# Sequence edits in a minibinder against a Saprospiraceae AbrB/MazE/SpoVT family protein

The binder covered a sheet surface on its target, an AbrB/MazE/SpoVT family DNA-binding domain-containing protein from a Saprospiraceae bacterium. That surface comprised an exposed strand edge, neighbouring hydrophobic side chains and a cluster of arginines. All structures and outcomes were computed by structure prediction rather than measured.

Target sequence: MKLRTNKNSLRLRLSQKEVASFQQYGSIEECVNFSDQNSDCLRYSLIQADHEQISVTFINNHIRVYVPLAIASKWFADDQIGFDARILLKGEDYLYVLVEKDYQCLVDRPNEDESNNFPNPNAAKC

Starting binder, 65 residues: NEVYFFSKKDALPLLQAIDSVSDAEAVKILKKRLKEVEADGEFANSEDGKGFISLIKNLIFMYSN

A model of the two together, with the target as the first chain:
């Protein structure tokens, strides 16, 4: 599961196997270790929850993105690539959340393993 | 909070194009695509078009300096 952040945003991309795991188990998590100490890691998770809205928490170095069951169910359909939301903060500030399926690139990505990414319908043009 | 969905048909070529280039080039691609989509009044006024326009605007904001 890939995490990217530009400004006040979270962009999560899941491979085909990761989407299947998220669907089967209700959640998926990655850990970035900063040292050999177990407590010195950043965790980020995508979690299906019985909530009405997309929400995010950041507690004890753990980013949790909660996805309502209805939204997740719609996203699992083959024709859907992603969804987004703006989580309102103080005033006019917001956290932009984007969740998407990671498809095989039409352009070479030499530092990425794409073997588990979703098949690109235009892959013959790569 | 309002949730928008993006279809493979509408969003996939754009998302892949911006992921393979610099942030500055991504903004140029996104701005060009936004003009094209907004010019298609029937699609732009549909639920799918509204969601796609919202996505493009948010991506322009993310990738802009």
């Amino acid at each position: 599961m890939k995490l990217r952040t530009n400004k006040n945003s979270l962009r999560l991309r899941l491979s085909q196997k990761e989407v299947a795991s998220f669907q089967q188990y209700g959640s998926i998590e990655e850990c970035v270790n900063f040292s050999d100490q177990n407590s010195d890691c950043l965790r980020y998770s995508l979690i299906q929850a019985d909530h009405e809205q997309i929400s995010v928490t950041f507690i004890n170095n753990h980013i949790r993105v909660y996805v309502p069951l209805a939204i997740a169910s719609k996203w699992f359909a083959d024709d859907q690539i992603g969804f987004d939301a703006r989580i309102l903060l103080k005033g006019e500030d917001y956290l932009y959340v984007l969740v998407e399926k990671d498809y095989q690139c039409l352009v070479d990505r030499p530092n990425e393993d794409e073997s588990n990414n979703f098949p690109n319908p235009n892959a013959a043009k790569c | 909070n309002e949730v928008y969905f993006f279809s493979k048909k509408d969003a996939l070529p754009l998302l892949q194009a911006i992921d393979s280039v610099s942030d500055a080039e991504a903004v140029k691609i996104l701005k060009k695509r936004l003009k094209e989509v907004e010019a298609d009044g029937e699609f732009a006024n549909s639920e799918d078009g509204k969601g796609f326009i919202s996505l493009i605007k948010n991506l322009i904001f993310m990738y802009s300096n």

The binder's first strand paired with target residues Ile81 to Asp84, its first helix lay near Tyr103 and the arginines, and its fourth helix faced Tyr96 and Leu98. Each variant was built on and compared with the incumbent, the best design so far, initially the starting binder.

## F6Y

The binder with F6Y was predicted to underperform the incumbent. Binder Phe6, on the first strand, made backbone hydrogen bonds with target Ile81 and Gly82 and packed against Gly82, Phe83, Asp84 and Leu98. Tyrosine kept these contacts and added a hydrogen bond to Asp84. That bond may not have repaid the cost of removing water from a hydroxyl in a partly hydrophobic site.

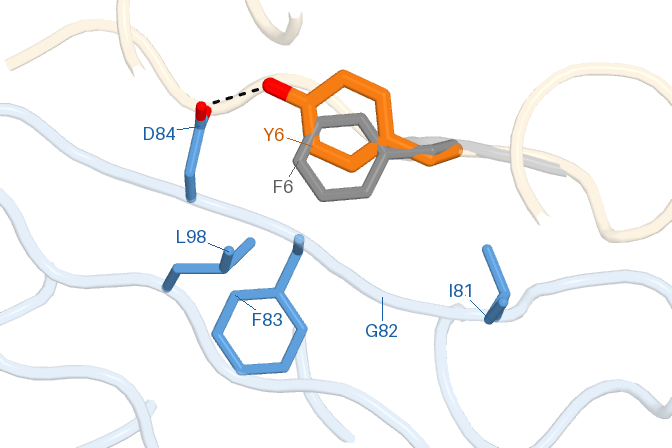
F6Y beside target Ile81, Gly82, Phe83, Asp84 and Leu98, with the old side chain gray, the new one orange and target residues blue. Dashes in these pictures mark polar contacts in a single prediction; the description keeps to bonds found in a majority of the models.

## D23E

The predicted affinity of the D23E variant came out about even with the incumbent's. In the binder's second helix, the longer acid traded a salt bridge with target Arg4 for a hydrogen bond to Asn6. Binder Asp19 also no longer lay close to the like charge of target Glu100, so gains and losses may have cancelled.

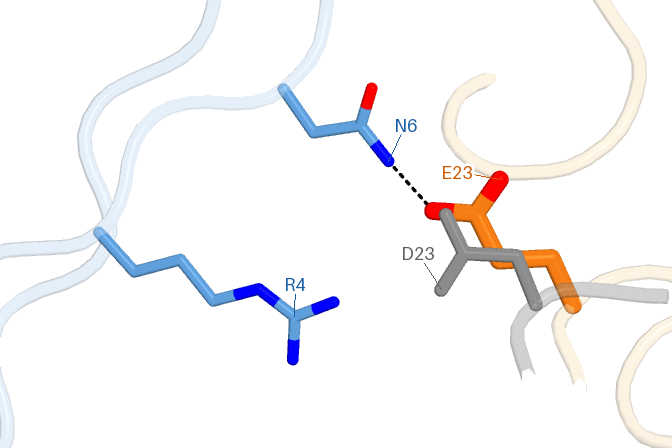
D23E with target Arg4 and Asn6.

## N1Q

For N1Q, the computation gave tighter binding. Binder Asn1 had hydrogen-bonded to the backbone of target Ile54. Glutamine, one methylene longer, kept that bond and also packed against Gln53, Ile54 and Ala85, while binder Asn58 gained a hydrogen bond to target Asp84. The added reach may have helped, and N1Q was carried forward.

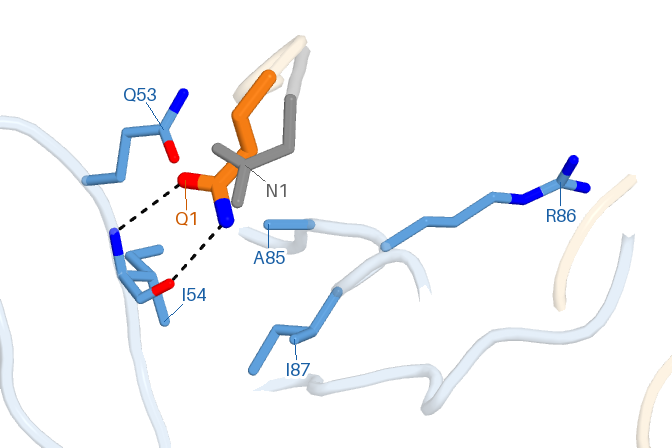
N1Q with target Gln53, Ile54 and Ala85.

## Y4H + S7K

The binder with Y4H + S7K was predicted to outbind the incumbent. Both edits lay in the first strand, where His4 preserved the backbone pairing with target Asp84. Binder Ser7 had only grazed the target, whereas lysine formed a salt bridge with its Asp79. Binder Phe5 and Phe6 gained packing against target Gln80 and Ile81, respectively. The charge pair was a plausible contributor, but neither edit was tested alone. Both were kept.

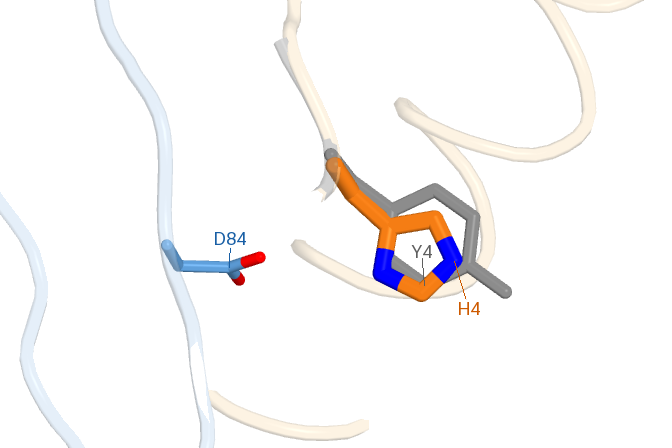
Y4H with target Asp84.

## E2Q + L55E

The predicted affinity of the E2Q + L55E variant fell far behind the incumbent's. Binder position 2, in the first strand, made little contact with either side chain. In the fourth helix, Glu55 lost leucine's packing against target Leu98 and only brushed Asp84. Replacing a hydrophobic contact with an acid near another acid was the likelier cause, although the edits were not separated.

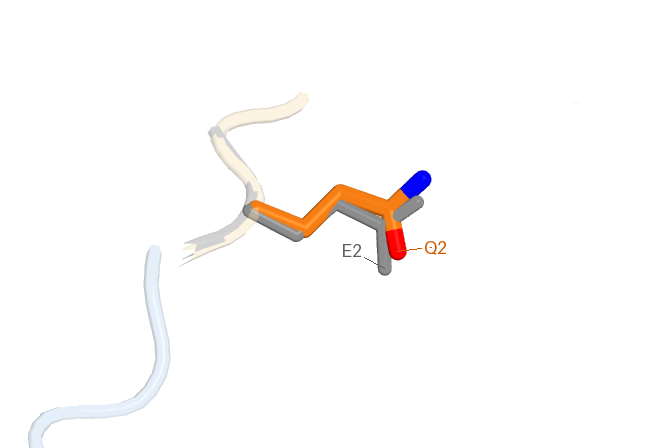
E2Q, with no target residue close enough to be drawn.

## F5Y

Computed binding was essentially unaltered by F5Y. Binder Phe5, on the first strand, rested against target Ile71, Lys74, Trp75, Gln80 and Phe83. Tyrosine lost the Trp75 and Gln80 contacts, and binder Lys7 lost its salt bridge with target Asp79. Neither appeared essential.

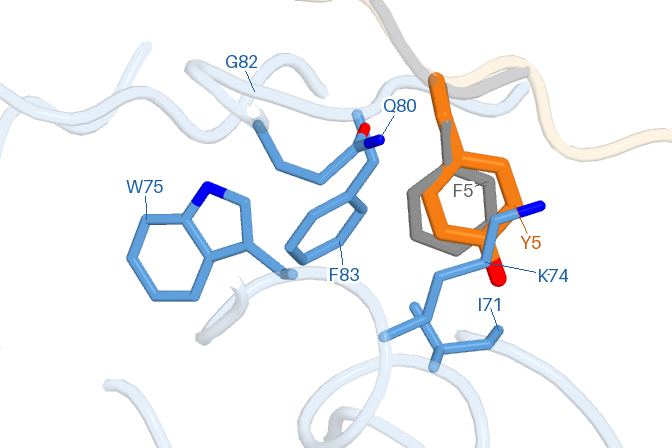
F5Y with target Ile71, Lys74, Trp75, Gln80 and Phe83.

## F5S

The binder with F5S was predicted to roughly match the incumbent. The small serine retained packing only with target Lys74, and binder Lys7 again lost its salt bridge. Binder Lys8 gained a hydrogen bond to the backbone of target Asp78. Despite its extensive contacts, the ring at position 5 seemed to contribute little.

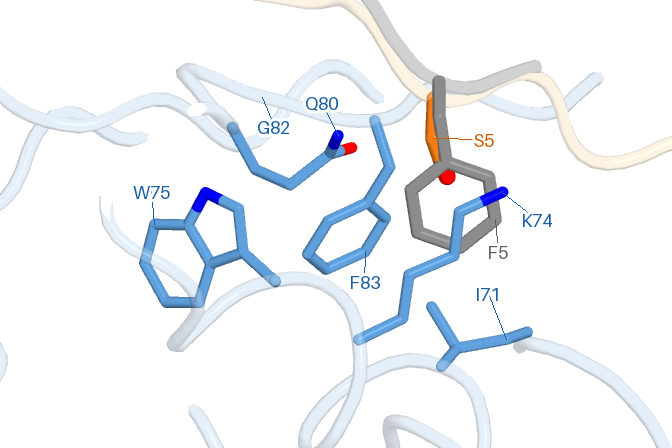
F5S with target Ile71, Lys74, Trp75 and Phe83.

## F5W

The predicted affinity of the F5W variant came out behind the incumbent's. Tryptophan touched the same target residues as phenylalanine, and binder His4 gained a hydrogen bond to target Asp84, so the contacts did not explain the loss. Since serine and tyrosine were tolerated, the larger indole may have been too bulky.

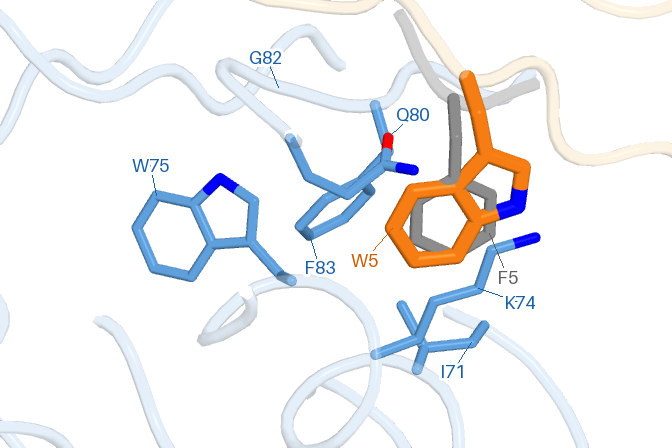
F5W with target Ile71, Lys74, Trp75, Gln80 and Phe83.

## L12E

For L12E, computed binding was about the same. In the binder's first helix, glutamate packed against target Ile81 and Tyr103 as leucine had, presumably through its methylene groups. The salt bridge from binder Lys8 to target Asp78 disappeared without evident cost.

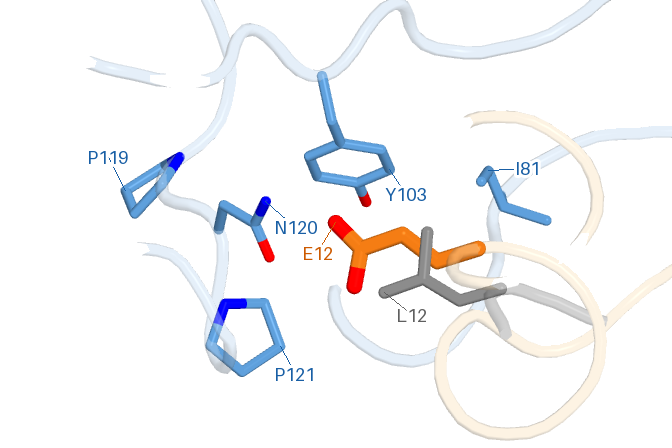
L12E with target Ile81, Tyr103 and Pro121.

## L15P + Y63Q

The binder with L15P + Y63Q was predicted to underperform the incumbent by a wide margin. Binder Tyr63, in the fourth helix, had hydrogen-bonded to target Arg4 and Arg11 and packed against Arg4; glutamine made only glancing contact. Position 15 had little contact before or after, but proline lacks a backbone amide hydrogen and could have distorted the first helix. Binder Asp23 and Leu55 also lost their contacts with target Arg4 and Leu98, respectively. Either edit could have been responsible.

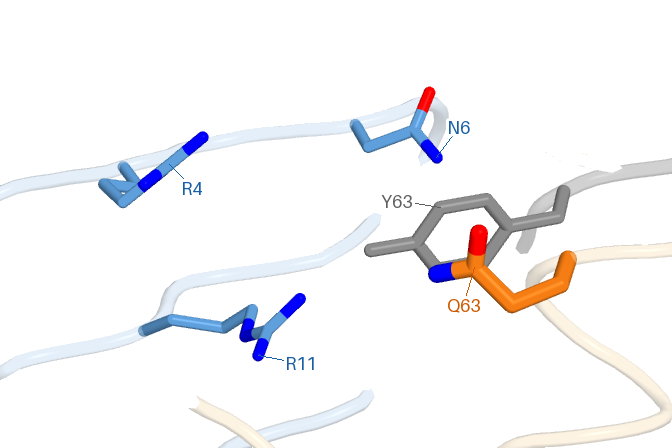
Y63Q with target Arg4, Asn6 and Arg11.

## F6L

The predicted affinity of the F6L variant was about level with the incumbent's. Binder Leu6 kept the backbone pairing and the packing against target Gly82 and Phe83, but gave up packing with Ile81, Asp84 and Leu98. Taken with F6Y, this suggested that nonpolar character mattered more here than an aromatic ring.

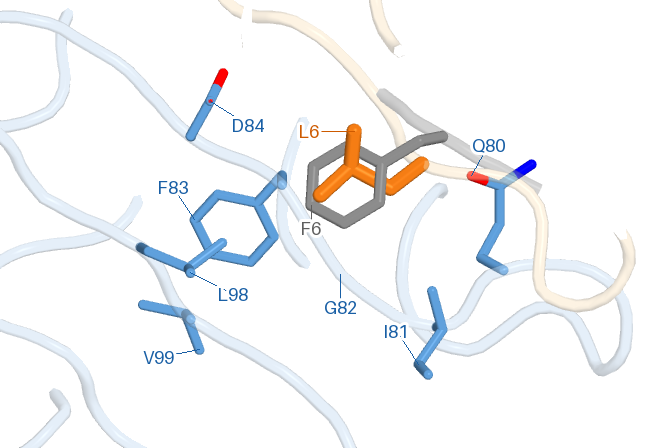
F6L with target Ile81, Gly82, Phe83, Asp84 and Leu98.

## F61W

The computation gave tighter binding for F61W. Binder Phe61, in the fourth helix, had packed against target Lys7 and hydrogen-bonded to it through its own backbone. Tryptophan kept both contacts and extended to target Asn8, Tyr94 and Tyr96, while binder Tyr63 gained packing against target Asn6. The broader ring probably covered aromatic surface that phenylalanine could not reach. This variant became the incumbent.

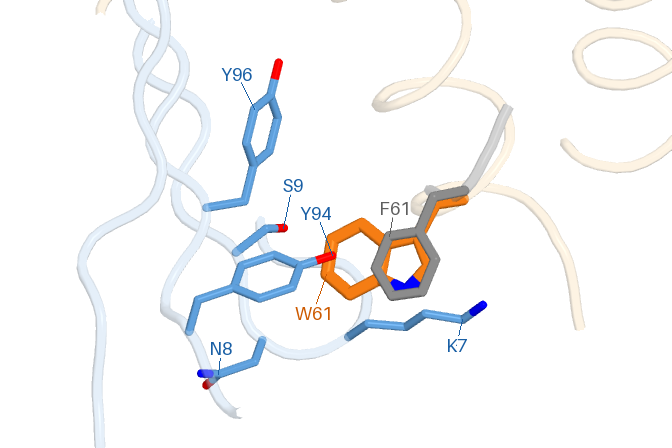
F61W with target Lys7, Asn8, Tyr94 and Tyr96.

## W61Y + S64P

The binder with W61Y + S64P was predicted to underperform the incumbent. Binder Tyr61, like the original phenylalanine, reached only target Lys7. In the terminal loop, proline removed the backbone hydrogen bond from binder Ser64 to that lysine. Binder Asp23 and Tyr63 also lost their polar contacts with target Arg4. The result was consistent with a preference for tryptophan, but the proline could have contributed.

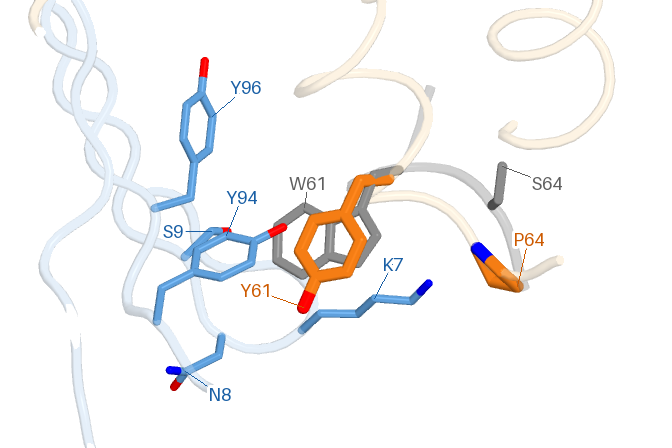
W61Y + S64P with target Lys7, Asn8, Tyr94 and Tyr96.

## F6T + Y63V

The predicted affinity of the F6T + Y63V variant trailed the incumbent's. Binder Thr6 kept the strand pairing but packed only against target Ile81. Val63, short and unable to hydrogen-bond through its side chain, made no stable target contact, and binder Asp19 lost its salt bridge with target Arg11. Both sites lost contact, so the decline could not be assigned to one.

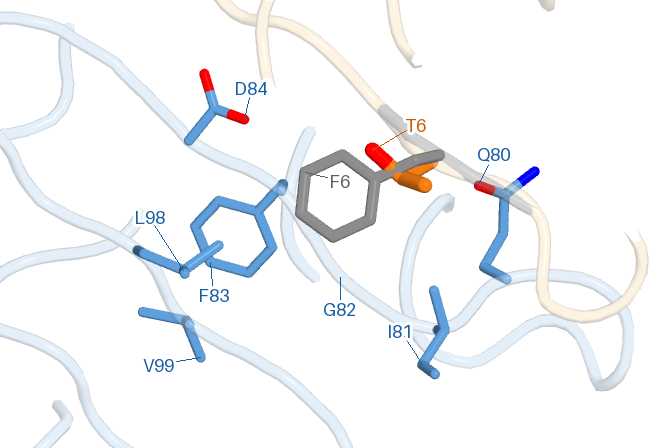
F6T with target Ile81, Gly82, Phe83, Asp84 and Leu98.

## H4G + D19Y

Computed binding was little changed by H4G + D19Y. Binder Gly4 still paired with target Asp84, as expected for a backbone interaction. In the first helix, Tyr19 gave up aspartate's salt bridges with target Arg11 and Arg13, instead packing against Arg109 and hydrogen-bonding to Glu112. These new contacts may have compensated.

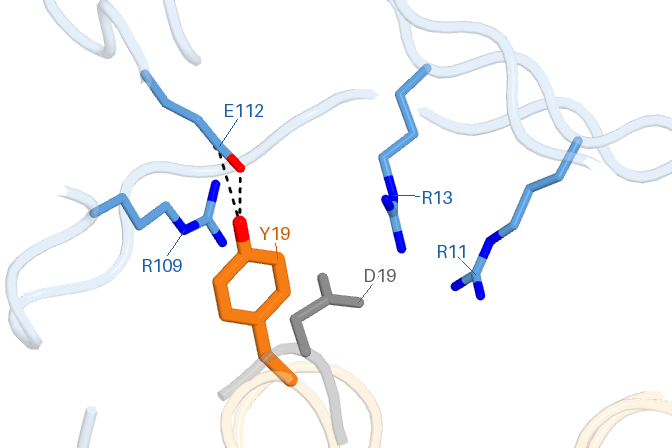
D19Y with target Arg11, Arg13, Arg109 and Glu112.

## V3Y + L59M

The binder with V3Y + L59M was predicted to roughly match the incumbent. On the first strand, Tyr3 kept valine's contact with target Ile71 but exchanged Ile54 and Phe83 for Ala85. Binder Glu2 gained backbone pairing with target Arg86, possibly offsetting the lost packing. In the fourth helix, Leu59 had only skimmed target Leu98, and methionine made no stable contact.

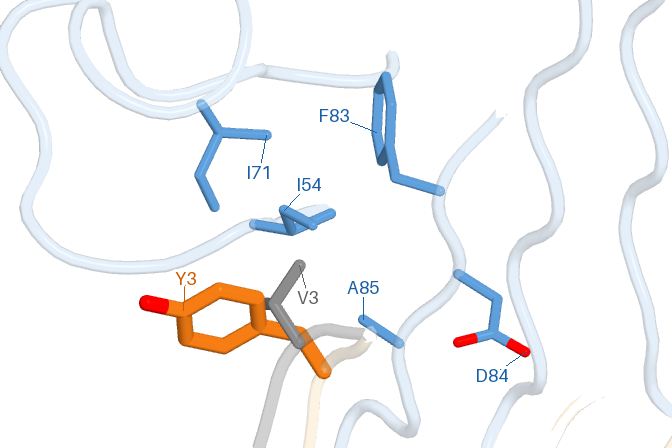
V3Y with target Ile54, Ile71, Phe83 and Ala85.

## L12Q

The predicted affinity of the L12Q variant came out about even with the incumbent's. Binder Gln12 packed against target Ile81 and Tyr103 but lost Pro121, while binder Leu15 gained packing against Ile81. As with glutamate, a polar side chain of similar length appeared sufficient.

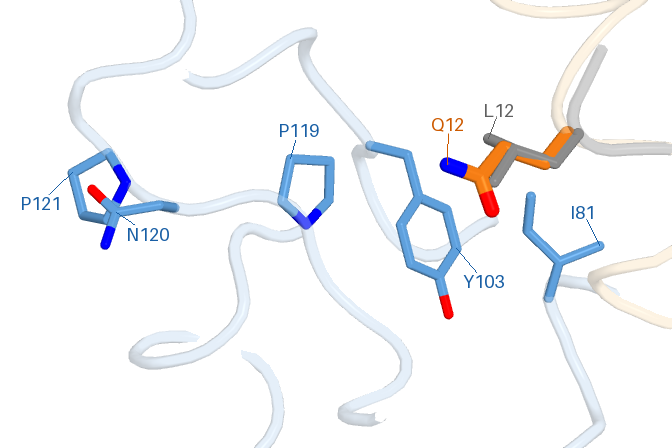
L12Q with target Ile81, Tyr103 and Pro121.

## Q1N

For the reversion Q1N, computed binding was essentially unaltered. Binder Asn1 packed against target Arg86 and lost glutamine's contacts with Gln53, Ile54 and Ala85. The earlier advantage of glutamine may therefore have been marginal or dependent on the rest of the sequence. The incumbent retained Gln1.

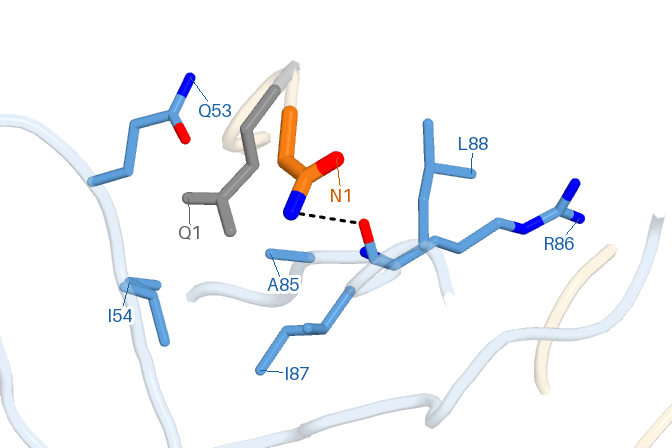
Q1N with target Gln53, Ile54, Ala85 and Arg86.

## Final design

The best design carried N1Q + Y4H + S7K + F61W. Its modelled interface was confident, and it was predicted to bind far better than the starting binder.

Final sequence: QEVHFFKKKDALPLLQAIDSVSDAEAVKILKKRLKEVEADGEFANSEDGKGFISLIKNLIWMYSN

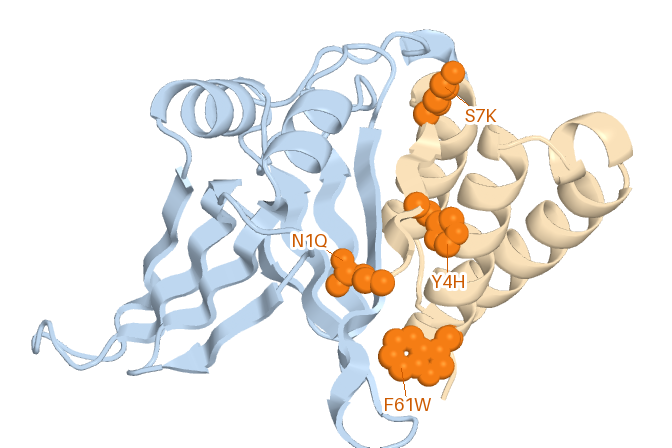
The final complex, with the target pale blue, the binder pale orange and side chains that differ from the start as orange spheres.

## What the target favored in a binder

The predictions favored a strand paired through binder positions 4 and 6 with target Ile81 to Asp84, and a nonpolar side chain, phenylalanine or leucine, at position 6. The clearest single gain came from tryptophan at binder position 61, spanning target Lys7, Asn8, Tyr94 and Tyr96.

Evidence from paired edits supported keeping binder Leu55 against target Leu98 and binder Tyr63 against target Arg4 and Arg11. It also supported His4 together with a lysine at binder position 7, facing target Asp79, although that salt bridge was dispensable in other variants. Glutamine at position 1 was only a weak preference. Binder positions 5, 12 and 23 tolerated substitution alone, and positions 3, 4, 19 and 59 did so in pairs.

The predictions disfavored tyrosine at binder position 6 and tryptophan at position 5. With less certainty, because each came with another edit, they also argued against an acid at 55, threonine at 6, tyrosine at 61, glutamine or valine at 63, and proline at 15 or 64.